Binder mutations against a phenazine biosynthesis-like protein

The target is a phenazine biosynthesis-like domain-containing protein from core chlorophytes.

Target sequence: MASGARSLQLYQIDAFTAAAFGGNPAAVVLLPPAALPLSDDTRQKIAAEMNLSETAFLETTDGSSDFSACTRFRLRWFTPAIEVPLCGHATLASAAALFFGERNPARQLAFETLSGELVVTRQGAGAAGKGDAQAAAGSSSSAGSELLSMDLPLIQATAEAVPPGMDAVVQAAVGALPVDALLYDSKLKYLLVVLRDEGPATREAFLNLKPNNAQLGAAHTGGQLVGVIVSMAGDGSRHDFLSRFFAPWAGIEEDPATGSAHAVLGPFWAQRLGKQRLAARQCSRRGAELLVEVRADEGRVVVSGSAVTVLQGQLILPAGA

Starting minibinder: MKRPYSEAEKARIREYVGRSKQFALLFYYDAKDKPSPGNREKAARFDRALARMERQFRAALAR

All structures and binding changes described here are computed predictions, not measurements.

1. Q: What does F27R/M53A do? The binder's Phe27, in helix 1, lies against target Leu86, Leu118, Leu152 and Pro153, and its Met53, in helix 2, against target Val84 and Pro85. A: The variant is a far poorer predicted binder than the start, which remains the running best. It cannot be placed reliably on the target. Burying a charge among leucines and shrinking a hydrophobic side chain could both contribute.

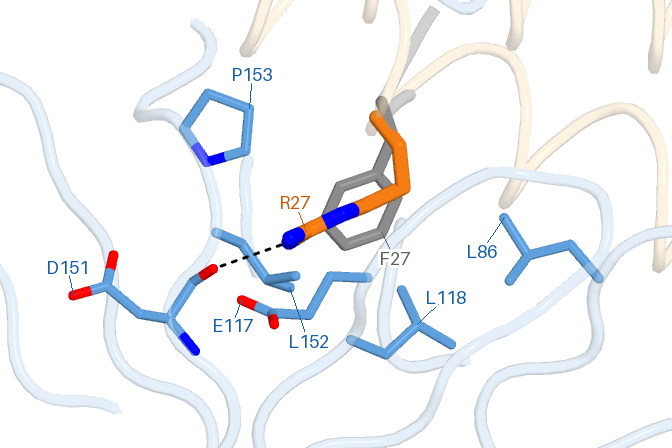
F27R by target Leu86, Leu118 and Leu152, with the old side chain gray, the new one orange and target residues blue. Throughout, dashed lines are the polar contacts of just the one model drawn; the description keeps to bonds found in a majority of the models.

2. Q: How does E15D/L25V fare? In helix 1, Glu15 rests on target Gly251 and Ile252, while Leu25 grazes target Leu188. A: Predicted binding is about the same, and neither mutation is kept. Asp15 still touches Ile252 and forms a backbone-to-backbone hydrogen bond with Gly251, and Val25 settles against Leu188. Both mutations preserve side-chain character, which may explain the tolerance.

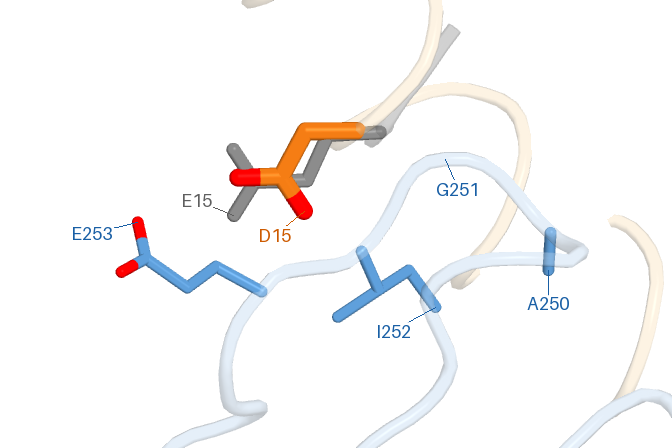
E15D beside target Gly251 and Ile252.

3. Q: What about Y29N/D30Y, late in helix 1? Tyr29 leans on target Lys187, and Asp30 touches target Pro153 and forms a salt bridge with target Arg300. A: The predicted effect is negative. Asn29 hydrogen-bonds to the Lys187 backbone, while Tyr30 keeps Pro153 but loses the bridge. The cost could come from removing the ring at position 29 or from the two mutations together.

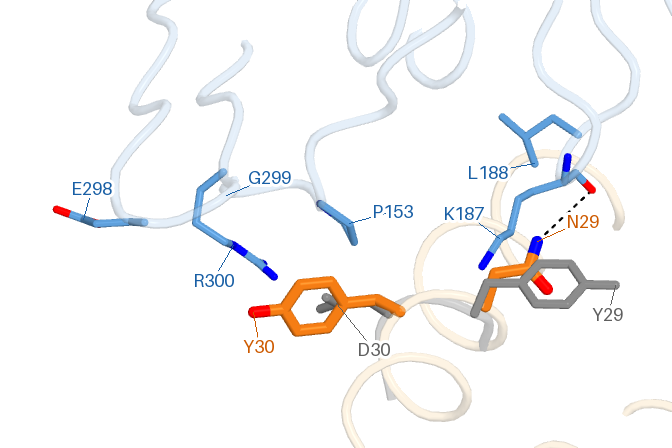
Y29N/D30Y near target Pro153, Lys187 and Arg300.

4. Q: What follows from R14M/R52E? Arg14 in helix 1 brushes target Ala250. Arg52 in helix 2 forms salt bridges with target Asp40 and Glu83, close to target Arg76. A: The predicted effect is neutral, so the running best stands. Met14 meets target Gly251, and Glu52 has no lasting contact. The lost bridges may be worth little, perhaps because repulsion from Arg76 offsets them.

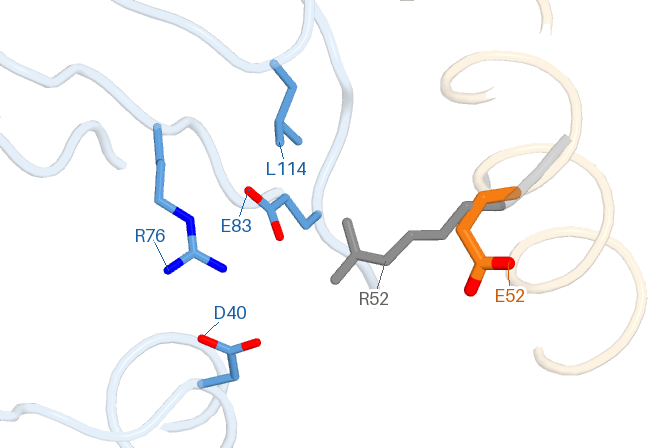
R52E with target Asp40, Arg76 and Glu83.

5. Q: How does R12M/D33S compare? In helix 1, Arg12 has no consistent partner, and Asp33 forms a salt bridge with target Lys187. A: This variant is expected to be a weaker binder. Met12 reaches target Pro80, but Ser33 makes no stable contact, and binder Phe27 loses target Pro153. The missing charge pair is a plausible cause, though it is not tested alone.

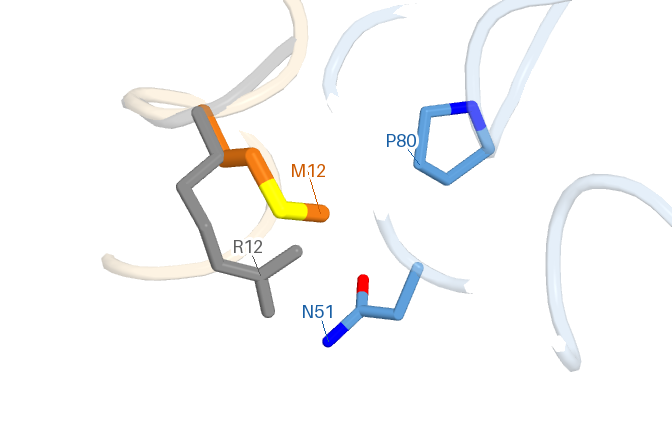
R12M near target Asn51 and Pro80.

6. Q: What happens with Y16R/L25Q? In helix 1, Tyr16 covers target Leu52, Ser53, Thr79 and Pro80, while Leu25 skims target Leu188. A: The predicted effect is strongly negative. Arg16 keeps all those partners except Leu52, and Gln25 stays marginal. Binder Gln22 loses its hydrogen bond to the Leu188 backbone, and binder Arg45 leaves target Leu114 and Ser115. The uncharged patch around position 16 may accommodate arginine poorly.

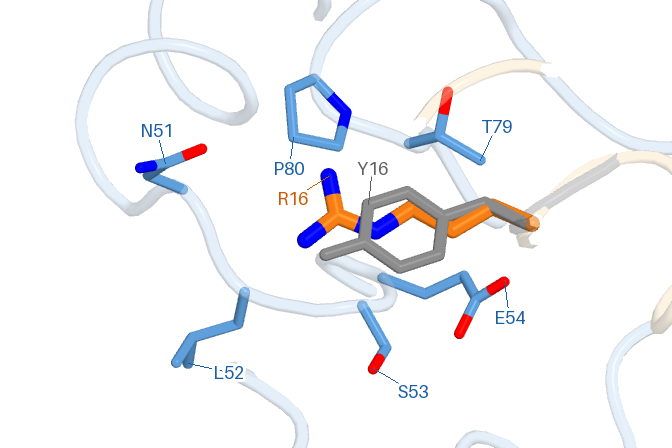
Y16R against target Leu52, Ser53, Thr79 and Pro80.

7. Q: What does V17F/F27Y bring to helix 1? Val17 touches target Ile82, and Phe27 sits among target Leu86, Leu118, Leu152 and Pro153. A: The result is a poorer predicted binder. Both positions keep their partners, and Tyr27 adds a hydrogen bond to the backbone of target Asp151, but helix 2 loses contacts with target Pro85 and Ser115. Extra bulk may shift the binder, or the hydroxyl may be costly to bury.

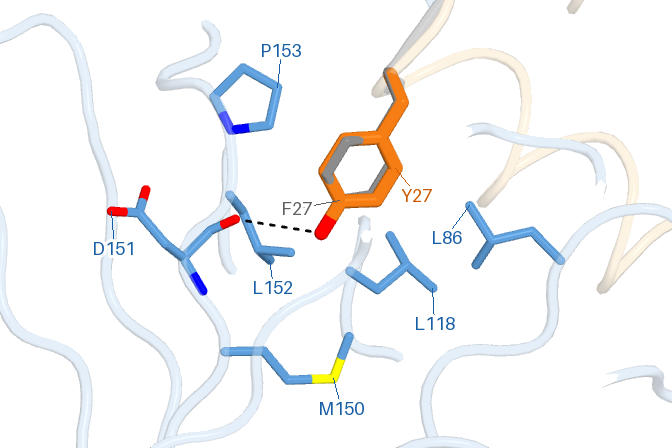
F27Y among target Leu86, Leu118, Asp151 and Leu152.

8. Q: And R14L/Q56R? Arg14 in helix 1 scarcely reaches target Ala250, and Gln56 in helix 2 rests on target Ile82. A: A weaker binder is expected. Leu14 meets target Gly251, and Arg56 adds a salt bridge to target Glu83. However, binder Arg19 fits less closely against target Asp255, and binder Arg45 leaves target Leu114 and Ser115. These losses may outweigh the new bridge.

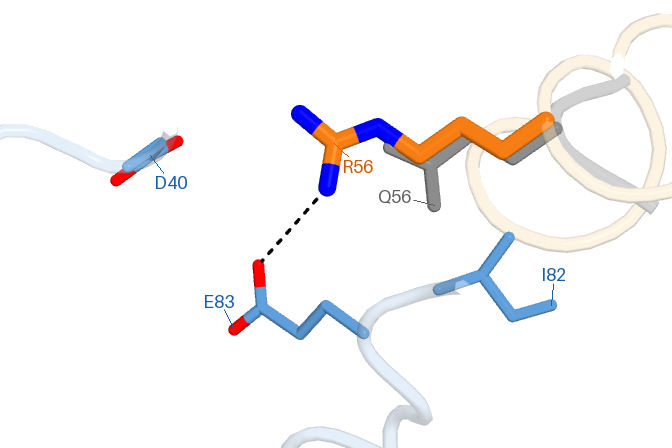
Q56R beside target Ile82 and Glu83.

9. Q: How does E15F/D33G turn out? In helix 1, Glu15 contacts target Gly251 and Ile252, and Asp33 pairs with target Lys187. A: The variant is expected to be a much weaker binder, and no dependable bound arrangement emerges. Glycine removes the charge pair and may loosen the helix end, while phenylalanine may crowd the target surface.

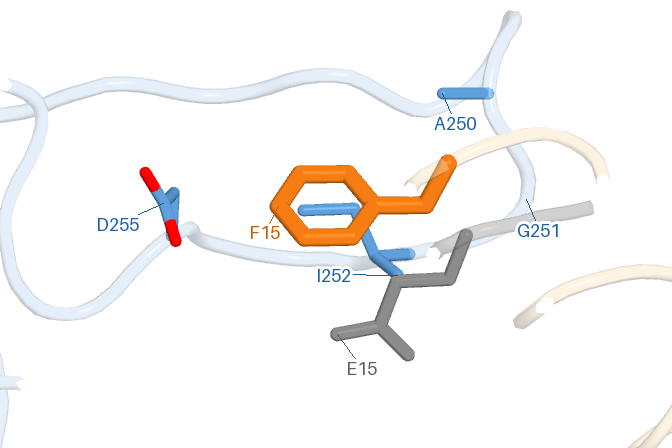
E15F near target Gly251, Ile252 and Asp255.

10. Q: What does E15A/F46I do? Glu15 lies against target Gly251 and Ile252, and Phe46 in helix 2 against target Ser115. A: This is a better predicted binder and becomes the running best. Ala15 retains only Ile252, and Ile46 still touches Ser115, so the contacts do not explain the gain. Alanine's preference for helices might help, but neither mutation can be credited alone.

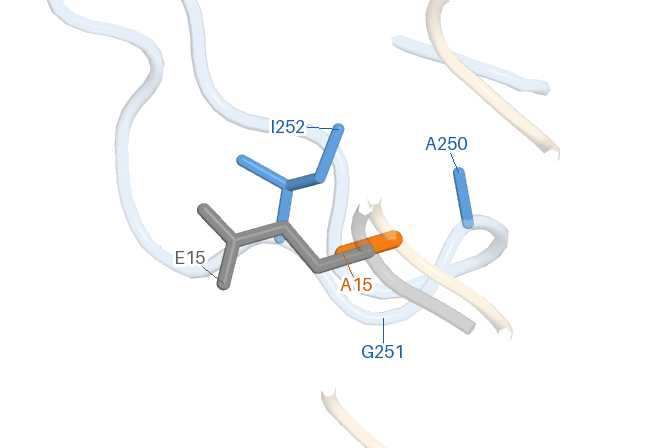
E15A beside target Ala250, Gly251 and Ile252.

11. Q: What comes of D30Y/F57M? Asp30 touches target Pro153 and pairs with target Arg300, while Phe57 in helix 2 grazes target Ile82. A: Predicted binding is essentially unchanged, and the mutations are dropped. Tyr30 lies against both Pro153 and Arg300, Met57 stays peripheral, and binder Arg19 gains a hydrogen bond to target Ser53. These contacts may replace the salt bridge, which casts suspicion on Y29N in variant 3.

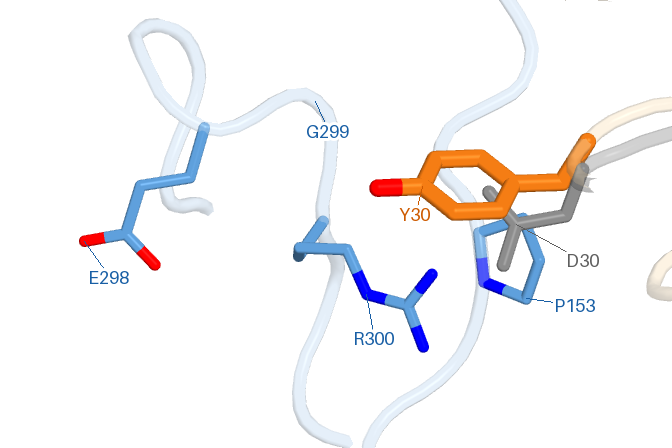
D30Y with target Pro153 and Arg300.

12. Q: How does Y16L/R19K fare? In helix 1 of the running best, Tyr16 contacts target Ser53, Thr79 and Pro80, and Arg19 forms a salt bridge with target Asp255. A: The predicted effect is positive, and both mutations join the running best. Leu16 keeps Ser53 and Thr79. Lys19 retains the bridge, nestles against Asp255 and hydrogen-bonds to the backbone of target Ala257, while binder Arg12 gains a hydrogen bond to the backbone of target Asn51. The smaller side chains may let the helix seat more snugly.

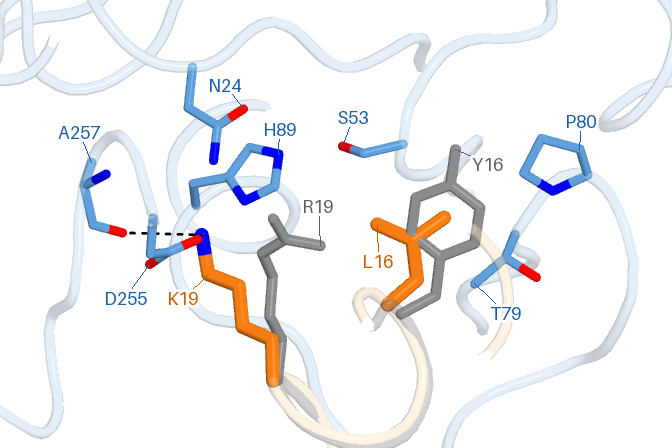
Y16L/R19K near target Ser53, Thr79, Asp255 and Ala257.

13. Q: What about K19R/R52W? Lys19 engages target Asp255 and Ala257, and Arg52 bridges to target Asp40 and Glu83. A: The variant is a comparable predicted binder, leaving the running best in place. Arg19 keeps the salt bridge without the Ala257 bond, and Trp52 lies on target Glu83 and Leu114. Either positive residue seems workable at position 19, although the new packing could mask a loss.

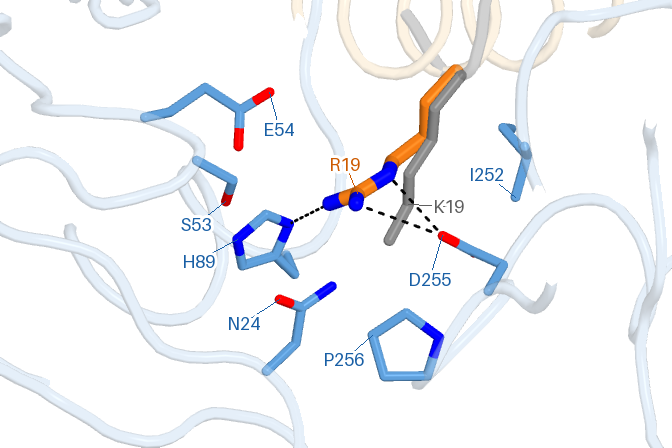
K19R near target Ser53, Ile252 and Asp255.

14. Q: What does R52K/M53F do in helix 2? Arg52 pairs with target Asp40 and Glu83, and Met53 rests on target Val84 and Pro85. A: It gives a poorer predicted binder. Lys52 loses both bridges and only brushes target Leu114, while Phe53 adds Glu83 and Leu114 to the old contacts. Since variants 4 and 13 tolerate losing those bridges, an awkward fit of the rigid ring is the likelier cause.

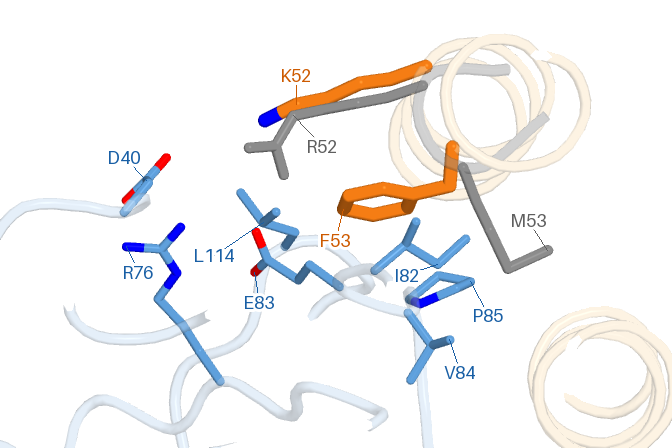
R52K/M53F by target Asp40, Glu83, Val84, Pro85 and Leu114.

15. Q: How does S20F/M53K compare? Ser20 in helix 1 touches target Val84 and hydrogen-bonds to the backbone of target Leu86, while Met53 covers target Val84 and Pro85. A: A far weaker binder is expected, with no trustworthy placement on the target. Phenylalanine cannot make serine's hydrogen bond and probably lacks room, and lysine brings charge to a nonpolar patch.

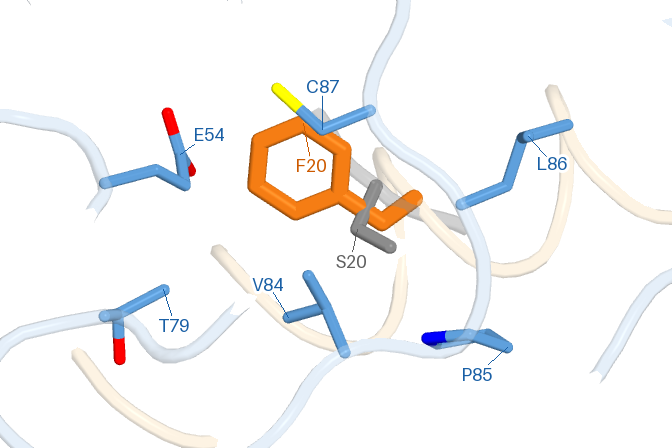
S20F against target Val84, Pro85 and Leu86.

16. Q: What happens with Y5E/S20G? Tyr5, in a binder loop, just reaches target Ala81, and Ser20 engages target Val84 and the Leu86 backbone. A: The predicted effect is large and negative. Glu5 finds no regular partner, Gly20 only skims Val84 and Leu86, and binder Ala49 loses target Leu114. The missing hydrogen bond and glycine's flexibility are likely causes, though Y5E may contribute.

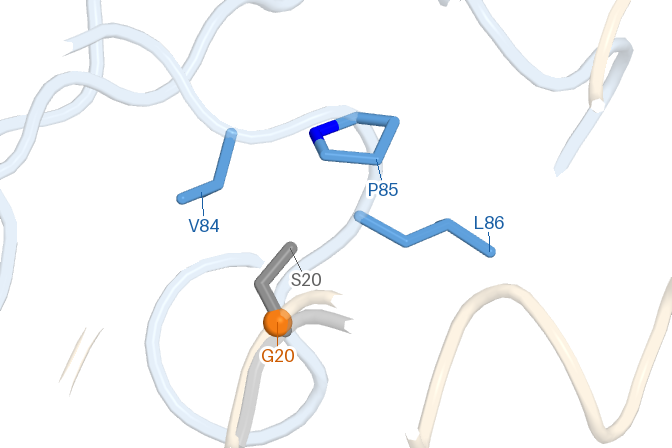
S20G beside target Val84, Pro85 and Leu86.

17. Q: What follows from A24M/A49L? Ala24 in helix 1 touches target Leu86, and Ala49 in helix 2 touches target Pro85 and Leu114. A: Predicted binding stays about level, and neither mutation is kept. Met24 adds Pro85 and Leu49 adds target Ser115, but binder Ile46 loses Ser115 and binder Arg52 loses its bridge to target Asp40. The larger side chains appear to trade one contact for another.

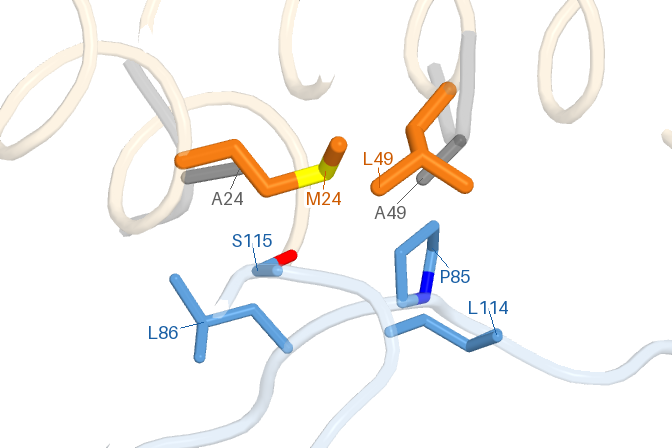
A24M/A49L near target Pro85, Leu86, Leu114 and Ser115.

The best design overall is variant 12, which carries E15A/Y16L/R19K/F46I and is a far better predicted binder than the start.

Final sequence: MKRPYSEAEKARIRALVGKSKQFALLFYYDAKDKPSPGNREKAARIDRALARMERQFRAALAR

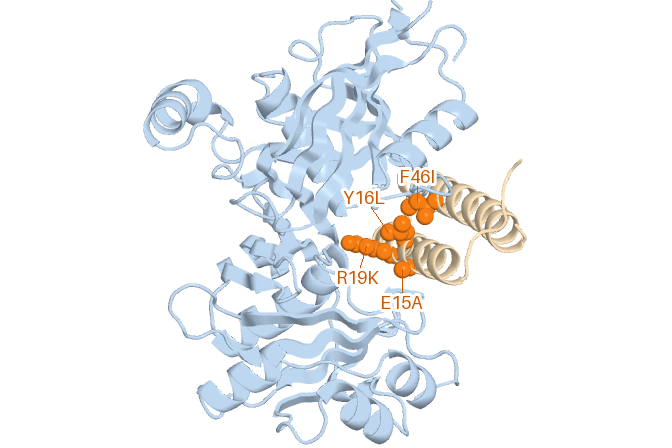
The final complex, with the target pale blue, the binder pale orange and side chains that differ from the start as orange spheres.

The predictions favor a binder whose helix 1 carries most of the interface, with hydrophobic Phe23, Leu26 and Phe27 on the patch around target Leu86 and Leu152. Binder Ser20 and Gln22 supply hydrogen bonds to the target backbone, a positive residue at 19 pairs with target Asp255, and binder Tyr29 and Asp33 engage target Lys187. Positions 22, 23 and 26 are never mutated, so their roles rest on modelled contacts alone.

Around this core, the predictions favor modest nonpolar side chains on the binder: Ala15, Leu16, Ile46 and flexible Met53. Positions 24, 30, 49 and 52 appear more tolerant. Because mutations come in pairs, individual blame is uncertain, but the predictions disfavor variants with arginine at 16 or 27, phenylalanine at 15, or replacements of Ser20, Asp33 or Met53. An added salt bridge or hydrogen bond does not by itself ensure a better predicted binder.